# A nanobody interface on a bacterial SH3 domain protein

The target is an SH3 domain-containing protein from the bacterial order Hyphomicrobiales, and the sequence used here may be only one domain of it. Its binding site combines loops, strands and short helices, and mixes nonpolar side chains with acidic ones. The binder is a nanobody of 115 residues. All structures and binding outcomes described here are computed predictions, not measurements.

Target sequence: MLYVFPPGTSATVIADYARPYPDPIRVRAGEAVVPDAERTRATDFLGWTWCTGPDGRCGWVPNAWMRADADGVMRMIRDFAALEHDVRRGDRAILHFSESGFVFASVRGEAAWIPDAVLELDGGRTGAGESSVRRGG

Starting nanobody: EVQLVESGGGLVQAGESLRLSCAASGSGPIIFYMGWYRQPPGKQREGVAAISYFGNIDYAESVKGRFAISKANAKNTVYLQMNSLRPEDTAVYYCKVATLTESYWGQGTQVTVSS

Structure prediction before any mutation:
Amino acid sequence: MLYVFPPGTSATVIADYARPYPDPIRVRAGEAVVPDAERTRATDFLGWTWCTGPDGRCGWVPNAWMRADADGVMRMIRDFAALEHDVRRGDRAILHFSESGFVFASVRGEAAWIPDAVLELDGGRTGAGESSVRRGG
Amino acid sequence: EVQLVESGGGLVQAGESLRLSCAASGSGPIIFYMGWYRQPPGKQREGVAAISYFGNIDYAESVKGRFAISKANAKNTVYLQMNSLRPEDTAVYYCKVATLTESYWGQGTQVTVSS
Repeated sequence: MLYVFPPGTSATVIADYARPYPDPIRVRAGEAVVPDAERTRATDFLGWTWCTGPDGRCGWVPNAWMRADADGVMRMIRDFAALEHDVRRGDRAILHFSESGFVFASVRGEAAWIPDAVLELDGGRTGAGESSVRRGG
Repeated sequence: EVQLVESGGGLVQAGESLRLSCAASGSGPIIFYMGWYRQPPGKQREGVAAISYFGNIDYAESVKGRFAISKANAKNTVYLQMNSLRPEDTAVYYCKVATLTESYWGQGTQVTVSS
């Protein structure tokens, strides 16, 4: 489910993460994608579907960002690029929005996805009702 | 290495409630994802509900409004509150926990809903 962070929300990377797919799917709103139900079920990651785009690139696409049209063709309802960050502990991120466990964030001036589990909000709360203020933001 | 302990299954009548729990132990790595899946008799396993580290929640359409997933971060425990149970909710329910690199499955707990 989509969550939009307040503008300027910042976080610190608390664990190294390397993206698993170097050249994944990139599609625009209105473009058709081809779901792969077998690949999707094999990983069984609720909220995401493995899809192939028009140029043959593949990747996980959020279920909420696509719809079947009247002919049953699955189409994107917004632009989507599946590329993730490579990050190291201590990297700084500006958070834009999250979807089904991933955050779309700017790191070193580039926007891409990162798993929410590698982030700690700077000076904010993550559902616990207490804050932890960290330098760097 | 992550070990999972599931509990809370059983036999109930239609319209009743059950609460499942799954505690993850031995978790040195960060737990990214916790969720519940089910396998109805004679059918493939299907996703039910999932919750991310930041608390993003996803539900299967068939359970929205009846089931609620939650977690207790201090205990590495995920819960599934199942209300208004129907006979078609009868299944073996599996806990799934994933780190960024590996997935772990519970052994499953039977939920049976009689008419």

Residues are numbered sequentially along each chain, without an antibody numbering scheme. The nanobody meets the target through its three variable loops (CDR1, CDR2 and CDR3) and part of its framework. Each variant carries one edit to the nanobody and is compared with the running best, initially the starting design.

## CDR2 and the surface around target Asp116

The Phe54→Lys variant should bind the target less tightly than the running best. In CDR2, the phenylalanine lies against the target's Phe5, Val103, Asp116 and Leu119. Lysine still touches Asp116 and hydrogen bonds to the Leu119 backbone, but gives up Phe5 and Val103. A flexible, charged chain is probably a poor substitute for a ring on this largely nonpolar patch, and Phe54 stays.

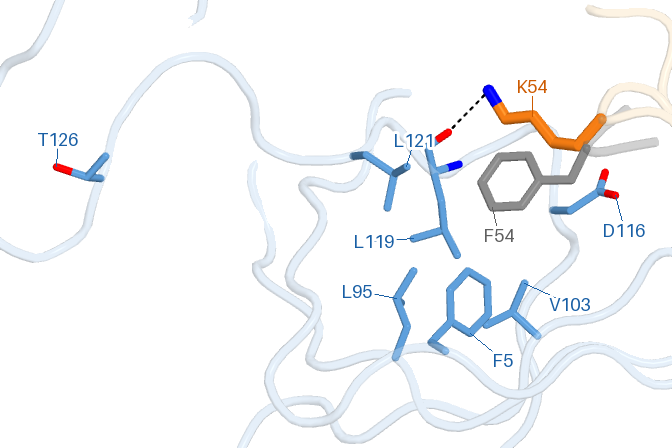
Phe54→Lys near target Phe5, Val103, Asp116 and Leu119, with the old side chain in gray, the new one in orange and target residues in blue. These views use one predicted model apiece and draw its polar contacts as dashes; the text goes by what most predictions agree on, which may be fewer bonds.

Once Ser52→Glu is introduced, the nanobody becomes a much weaker binder in the prediction. The CDR2 serine hydrogen bonds to target Asp116. The variant cannot be placed reliably on the target, so its contacts are unknown, but a longer, negative side chain could plausibly crowd and repel that aspartate. Ser52 is kept.

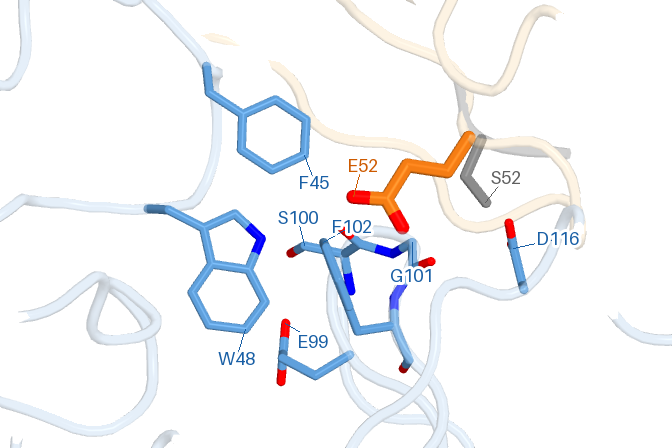
Ser52→Glu laid onto the earlier design's pose, near target Phe102 and Asp116.

What the Tyr53→Arg variant does to predicted binding is essentially nothing. Tyrosine rests against target Asp116 and Ala117, whereas arginine touches Asp116 and hydrogen bonds to the backbone of Asp116 and Leu119. The pose shifts, and the binder's Phe32 loses target Phe45, Gly101 and Phe102. Gains and losses may cancel, and the edit is not carried forward.

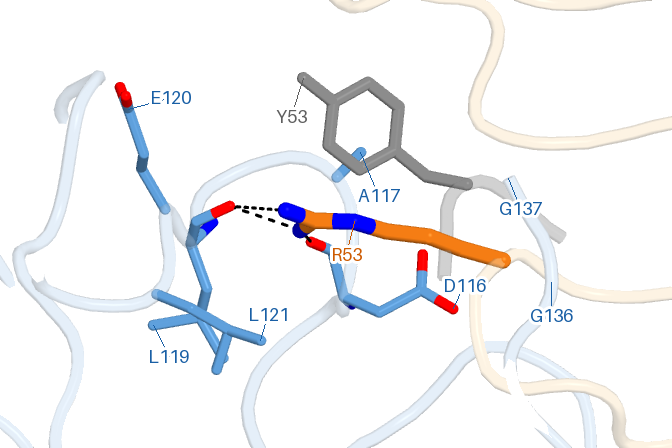
Tyr53→Arg near target Asp116, Ala117 and Leu119.

## CDR3, CDR2 and the target's loops

It seems from the model that Ala98→Arg is strongly favorable to binding. This CDR3 alanine has no consistent partner, while arginine reaches target Phe45, and the binder's Leu100 gains contact with target Val118. Arginine can lie well against an aromatic ring, although these modest additions do not clearly account for so large a change. The variant becomes the running best.

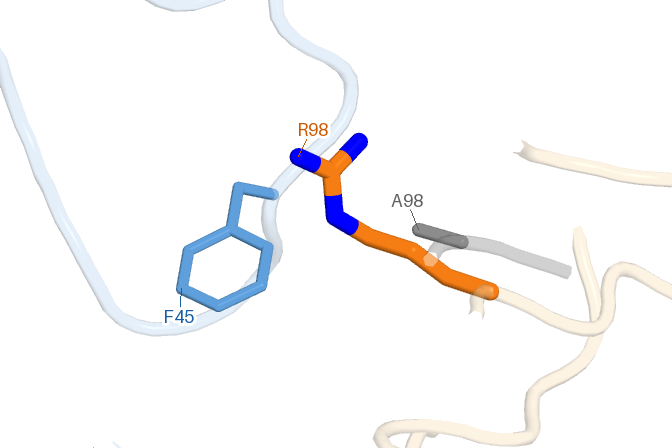
Ala98→Arg beside target Phe45.

The Phe54→Asn variant should bind far less tightly than the running best. Asparagine touches target Asp116 and Arg134 and bonds to the Asp116 backbone, but abandons Phe5, Val103, Leu119 and Leu121. The pose shifts, and the salt bridge from the binder's Arg45 to target Asp44 disappears. Together with the lysine result, this suggests that position 54 needs nonpolar bulk, so phenylalanine remains.

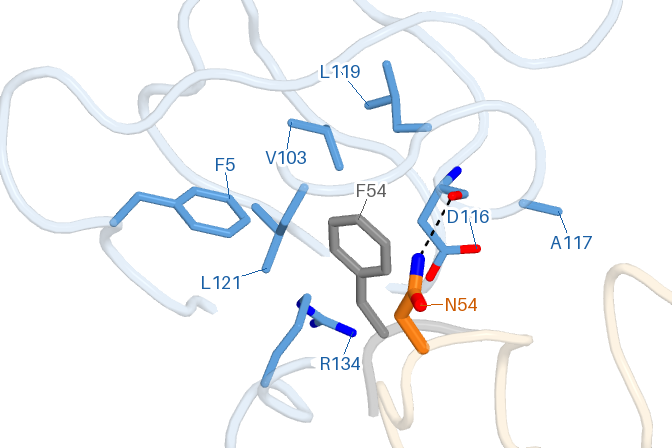
Phe54→Asn near target Phe5, Val103, Asp116, Leu119, Leu121 and Arg134.

With Arg98→Phe introduced, the nanobody is predicted to become a weaker binder. Both side chains touch target Phe45, so that contact alone does not determine the outcome. Nearby, the binder's Lys96 trades its hydrogen bond to the backbone of target Asp44 for a salt bridge with the same residue. A rigid ring may fit this space less comfortably, though the contacts leave the cause open. Arg98 is retained.

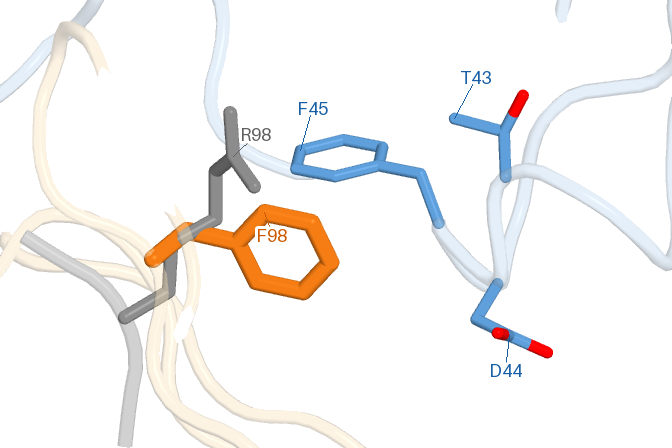
Arg98→Phe near target Thr43, Asp44 and Phe45.

The computed effect of Asp58→Glu on binding is to reduce it. The CDR2 aspartate touches target Leu46 and hydrogen bonds to Ser100, close to the like charge of Glu99. Glutamate preserves all this and also reaches target Gly47 and the Met1 backbone. However, the binder's Tyr37, Arg45 and Lys96 each lose an interaction with target Asp44, although Lys96 still touches it. The extra length may unsettle the fit along that loop, and Asp58 stays.

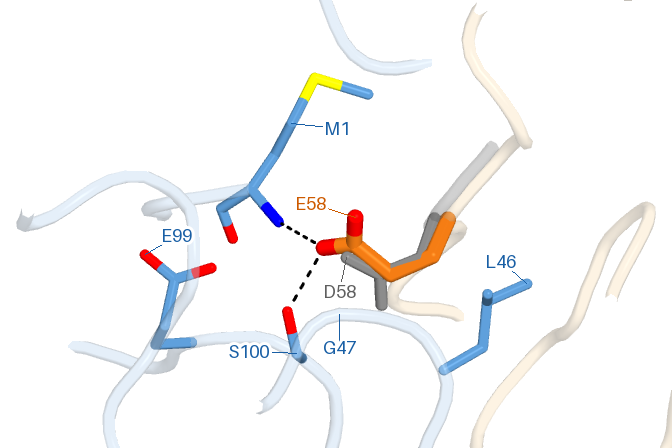
Asp58→Glu near target Met1, Leu46, Gly47, Glu99 and Ser100.

## CDR1, CDR2 and the target from Ser98 to Leu119

Placed in the running best, Tyr53→His appears favorable to predicted binding. Histidine touches the same target residues as tyrosine, Asp116 and Ala117, and the binder's Ile30 gains contact with target Ile14. The smaller ring may sit more easily against this short helix, though its own contacts show no clear advantage. His53 joins Arg98 in the running best.

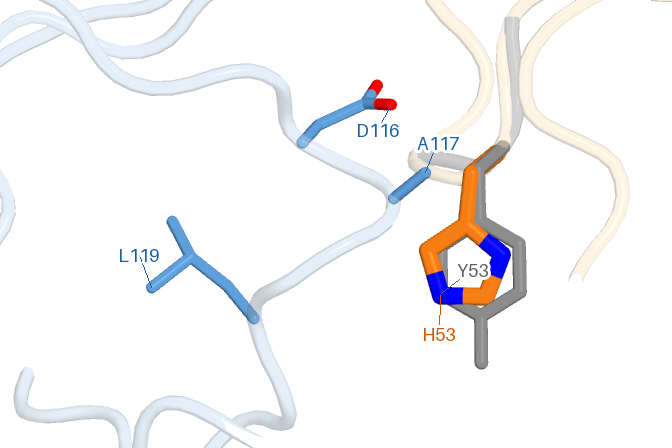
Tyr53→His near target Asp116, Ala117 and Leu119.

The Asn56→His variant is expected to bind less tightly than the running best. In CDR2, asparagine hydrogen bonds to target Ser98 and to the backbone of Met1, Ser100 and Gly101. Histidine lies against Met1, Glu99 and Ser100 but loses the bonds to Ser98 and Gly101, and the binder's Tyr33 loses its bond to the target's Ser100 backbone. The compact amide seems better matched to this turn and is kept.

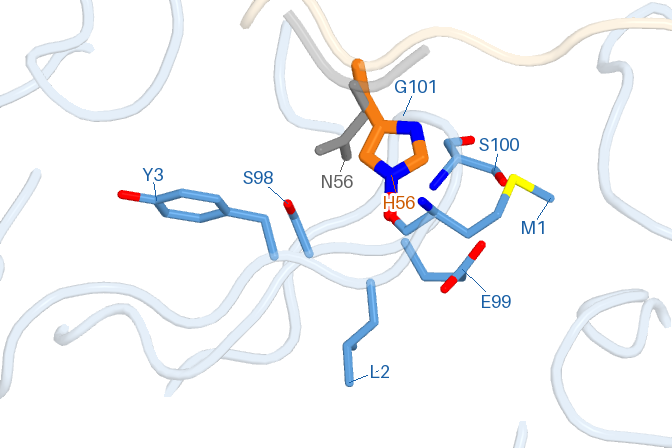
Asn56→His near target Met1, Ser98, Glu99, Ser100 and Gly101.

After Ile31→Leu, the modelled nanobody is neither a tighter nor a weaker binder. This CDR1 isoleucine only grazes target Ala117, and leucine finds no lasting partner. The binder's Tyr33, Tyr37 and Lys96 lose hydrogen bonds to the target backbone without evident cost, a caution against reading much into any single bond. The running best is unchanged.

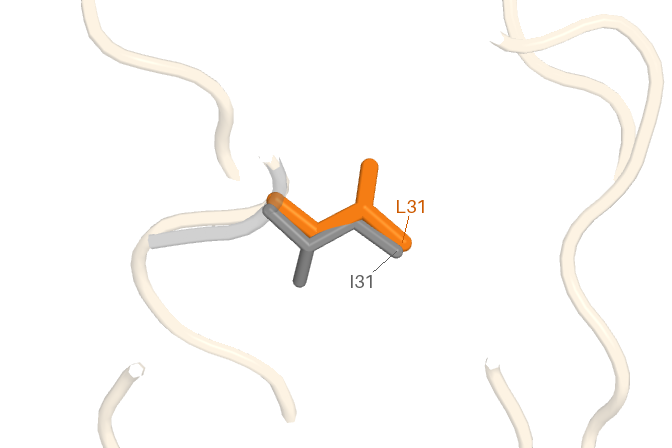
Ile31→Leu, with no target residue close enough to be drawn.

What Phe32→His does to predicted binding is improve it. The CDR1 phenylalanine lies against target Gly101, Phe102, Pro115 and Ala117. Histidine keeps the last three and hydrogen bonds to the Gly101 backbone, while the binder's Tyr33 and Asn56 also come into contact with that glycine. A ring with a polar nitrogen probably suits a spot where nonpolar side chains border exposed backbone. His32 is carried forward.

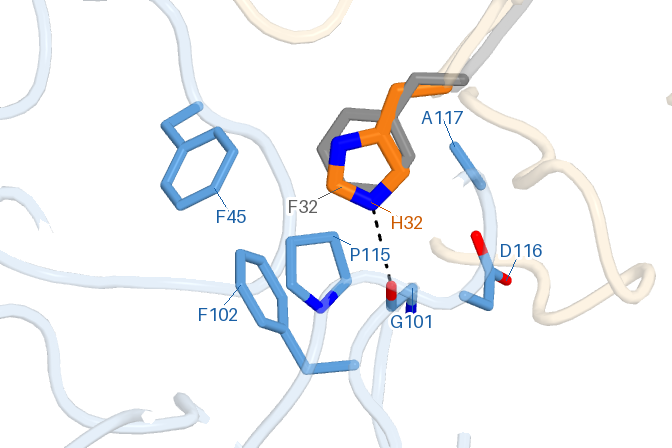
Phe32→His near target Gly101, Phe102, Pro115 and Ala117.

According to the model, His53→Lys is strongly unfavorable to binding. Histidine rests against target Asp116 and Ala117. Lysine keeps Asp116 and hydrogen bonds to the backbone of Ala117 and Leu119, while the binder's Tyr33 loses its bond to target Ser100 and Asn56 loses some contact with Gly101. Because arginine was tolerated in place of tyrosine, positive charge alone is an unlikely cause. A flat side chain may matter here, and His53 remains.

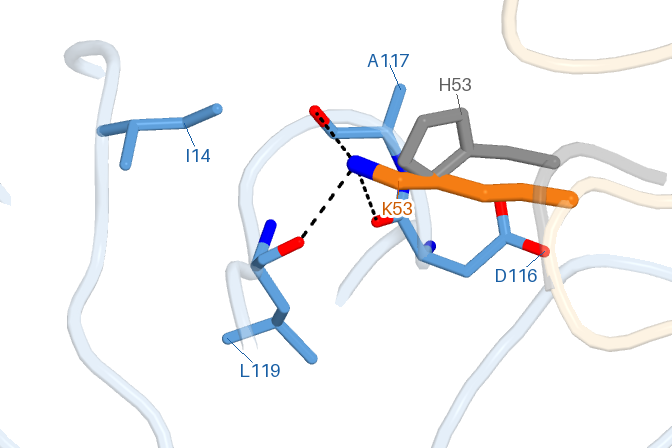
His53→Lys near target Ile14, Asp116, Ala117 and Leu119.

## CDR3 and the margins of the site

The Leu100→Trp variant should bind more weakly than the running best. The CDR3 leucine fits against target Tyr17, Pro115 and Val118, whereas tryptophan retains Tyr17 and Val118 but loses Pro115. Its broad ring may be too large to settle among them, so leucine is kept.

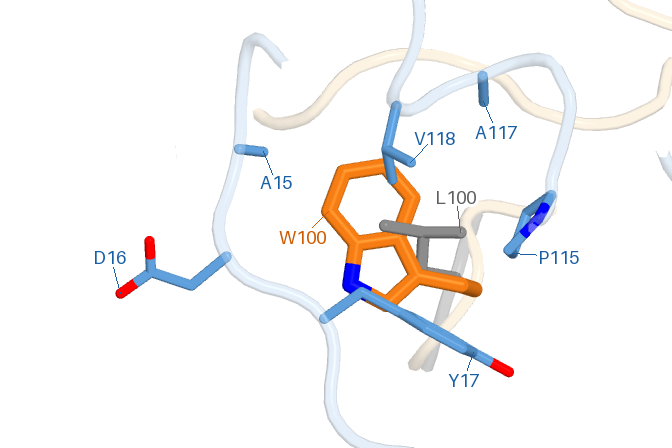
Leu100→Trp near target Tyr17, Pro115 and Val118.

Once Gly55→Phe is introduced, predicted binding is neither tighter nor weaker. The CDR2 glycine only brushes target Asp116, and phenylalanine makes no persistent contact. Added bulk presumably offers little when it has no surface to cover, and the edit is not adopted.

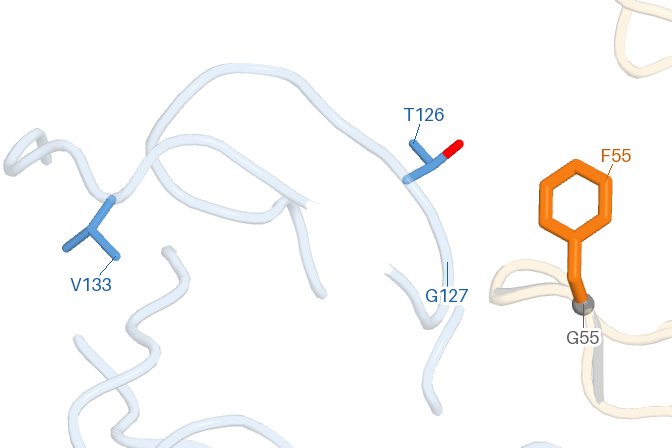
Gly55→Phe near target Thr126, Gly127 and Val133.

The Lys96→Leu variant does essentially nothing to computed binding. Lysine, at the base of CDR3, hydrogen bonds to the backbone of target Asp44, and leucine simply leans against that residue. Neither the charge nor the bond appears essential, and the running best keeps Lys96.

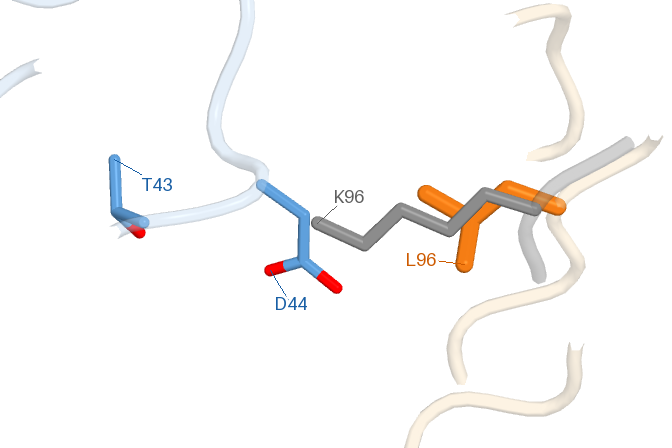
Lys96→Leu near target Thr43 and Asp44.

It seems that Arg98→Ala, placed in the running best, is inconsequential for predicted binding. Alanine gives up target Phe45 and only skims Asp44. The binder's Lys96 loses its bond to the Asp44 backbone, and its Leu100 gains target Ala117. The contacts do not explain why undoing a large earlier gain costs so little. The histidines acquired since may make arginine less important, but no variant tests them separately in this respect. Arg98 stays.

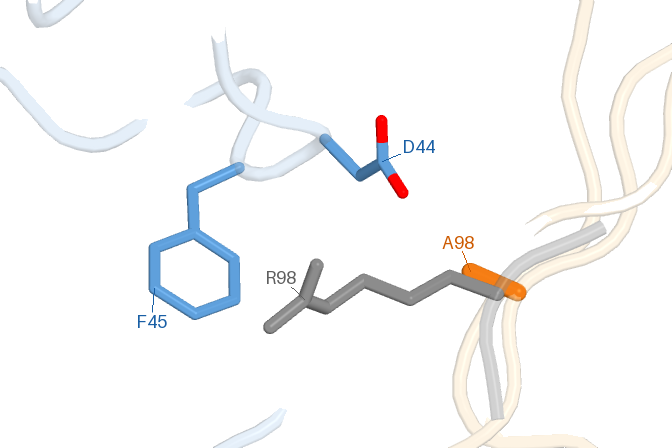
Arg98→Ala near target Asp44 and Phe45.

## The interface as a whole

The best design overall carries Phe32→His, Tyr53→His and Ala98→Arg. It is predicted to bind far better than the starting nanobody, and its interface is modelled with confidence.

Final nanobody: EVQLVESGGGLVQAGESLRLSCAASGSGPIIHYMGWYRQPPGKQREGVAAISHFGNIDYAESVKGRFAISKANAKNTVYLQMNSLRPEDTAVYYCKVRTLTESYWGQGTQVTVSS

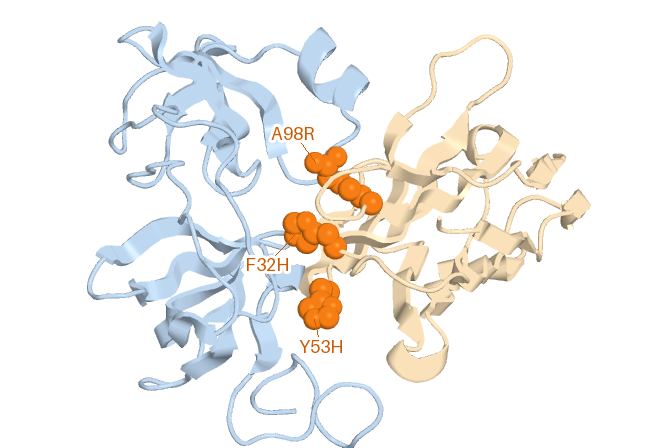
The whole final complex, with the target in pale blue, the binder in pale orange and the side chains that differ from the start as orange spheres.

The predictions favor a binder anchored through CDR2. Phe54 supplies a nonpolar ring for target Phe5, Val103, Leu119 and Leu121, and the small Ser52 hydrogen bonds to target Asp116. The short polar side chains of the binder's Asn56 and Asp58 suit the turn around target Ser100. Histidine is preferred at binder position 53, against target Asp116 and Ala117, and at position 32, where it combines ring contact with a bond to the backbone of target Gly101.

In CDR3, the predictions favor a medium-sized aliphatic residue at position 100, facing target Tyr17, Pro115 and Val118. Arginine at position 98, beside target Phe45, helps greatly in the starting design but appears dispensable in the final one. Binder positions 31, 55 and 96 tolerate the replacements tried, without benefit.

The changes to avoid, by these predictions, are polar or charged replacements at binder position 54, glutamate at 52, lysine at 53, phenylalanine at 98, and larger side chains at 56, 58 and 100. On this surface, close fit appears to count for more than added bulk or a positive charge near an acidic residue.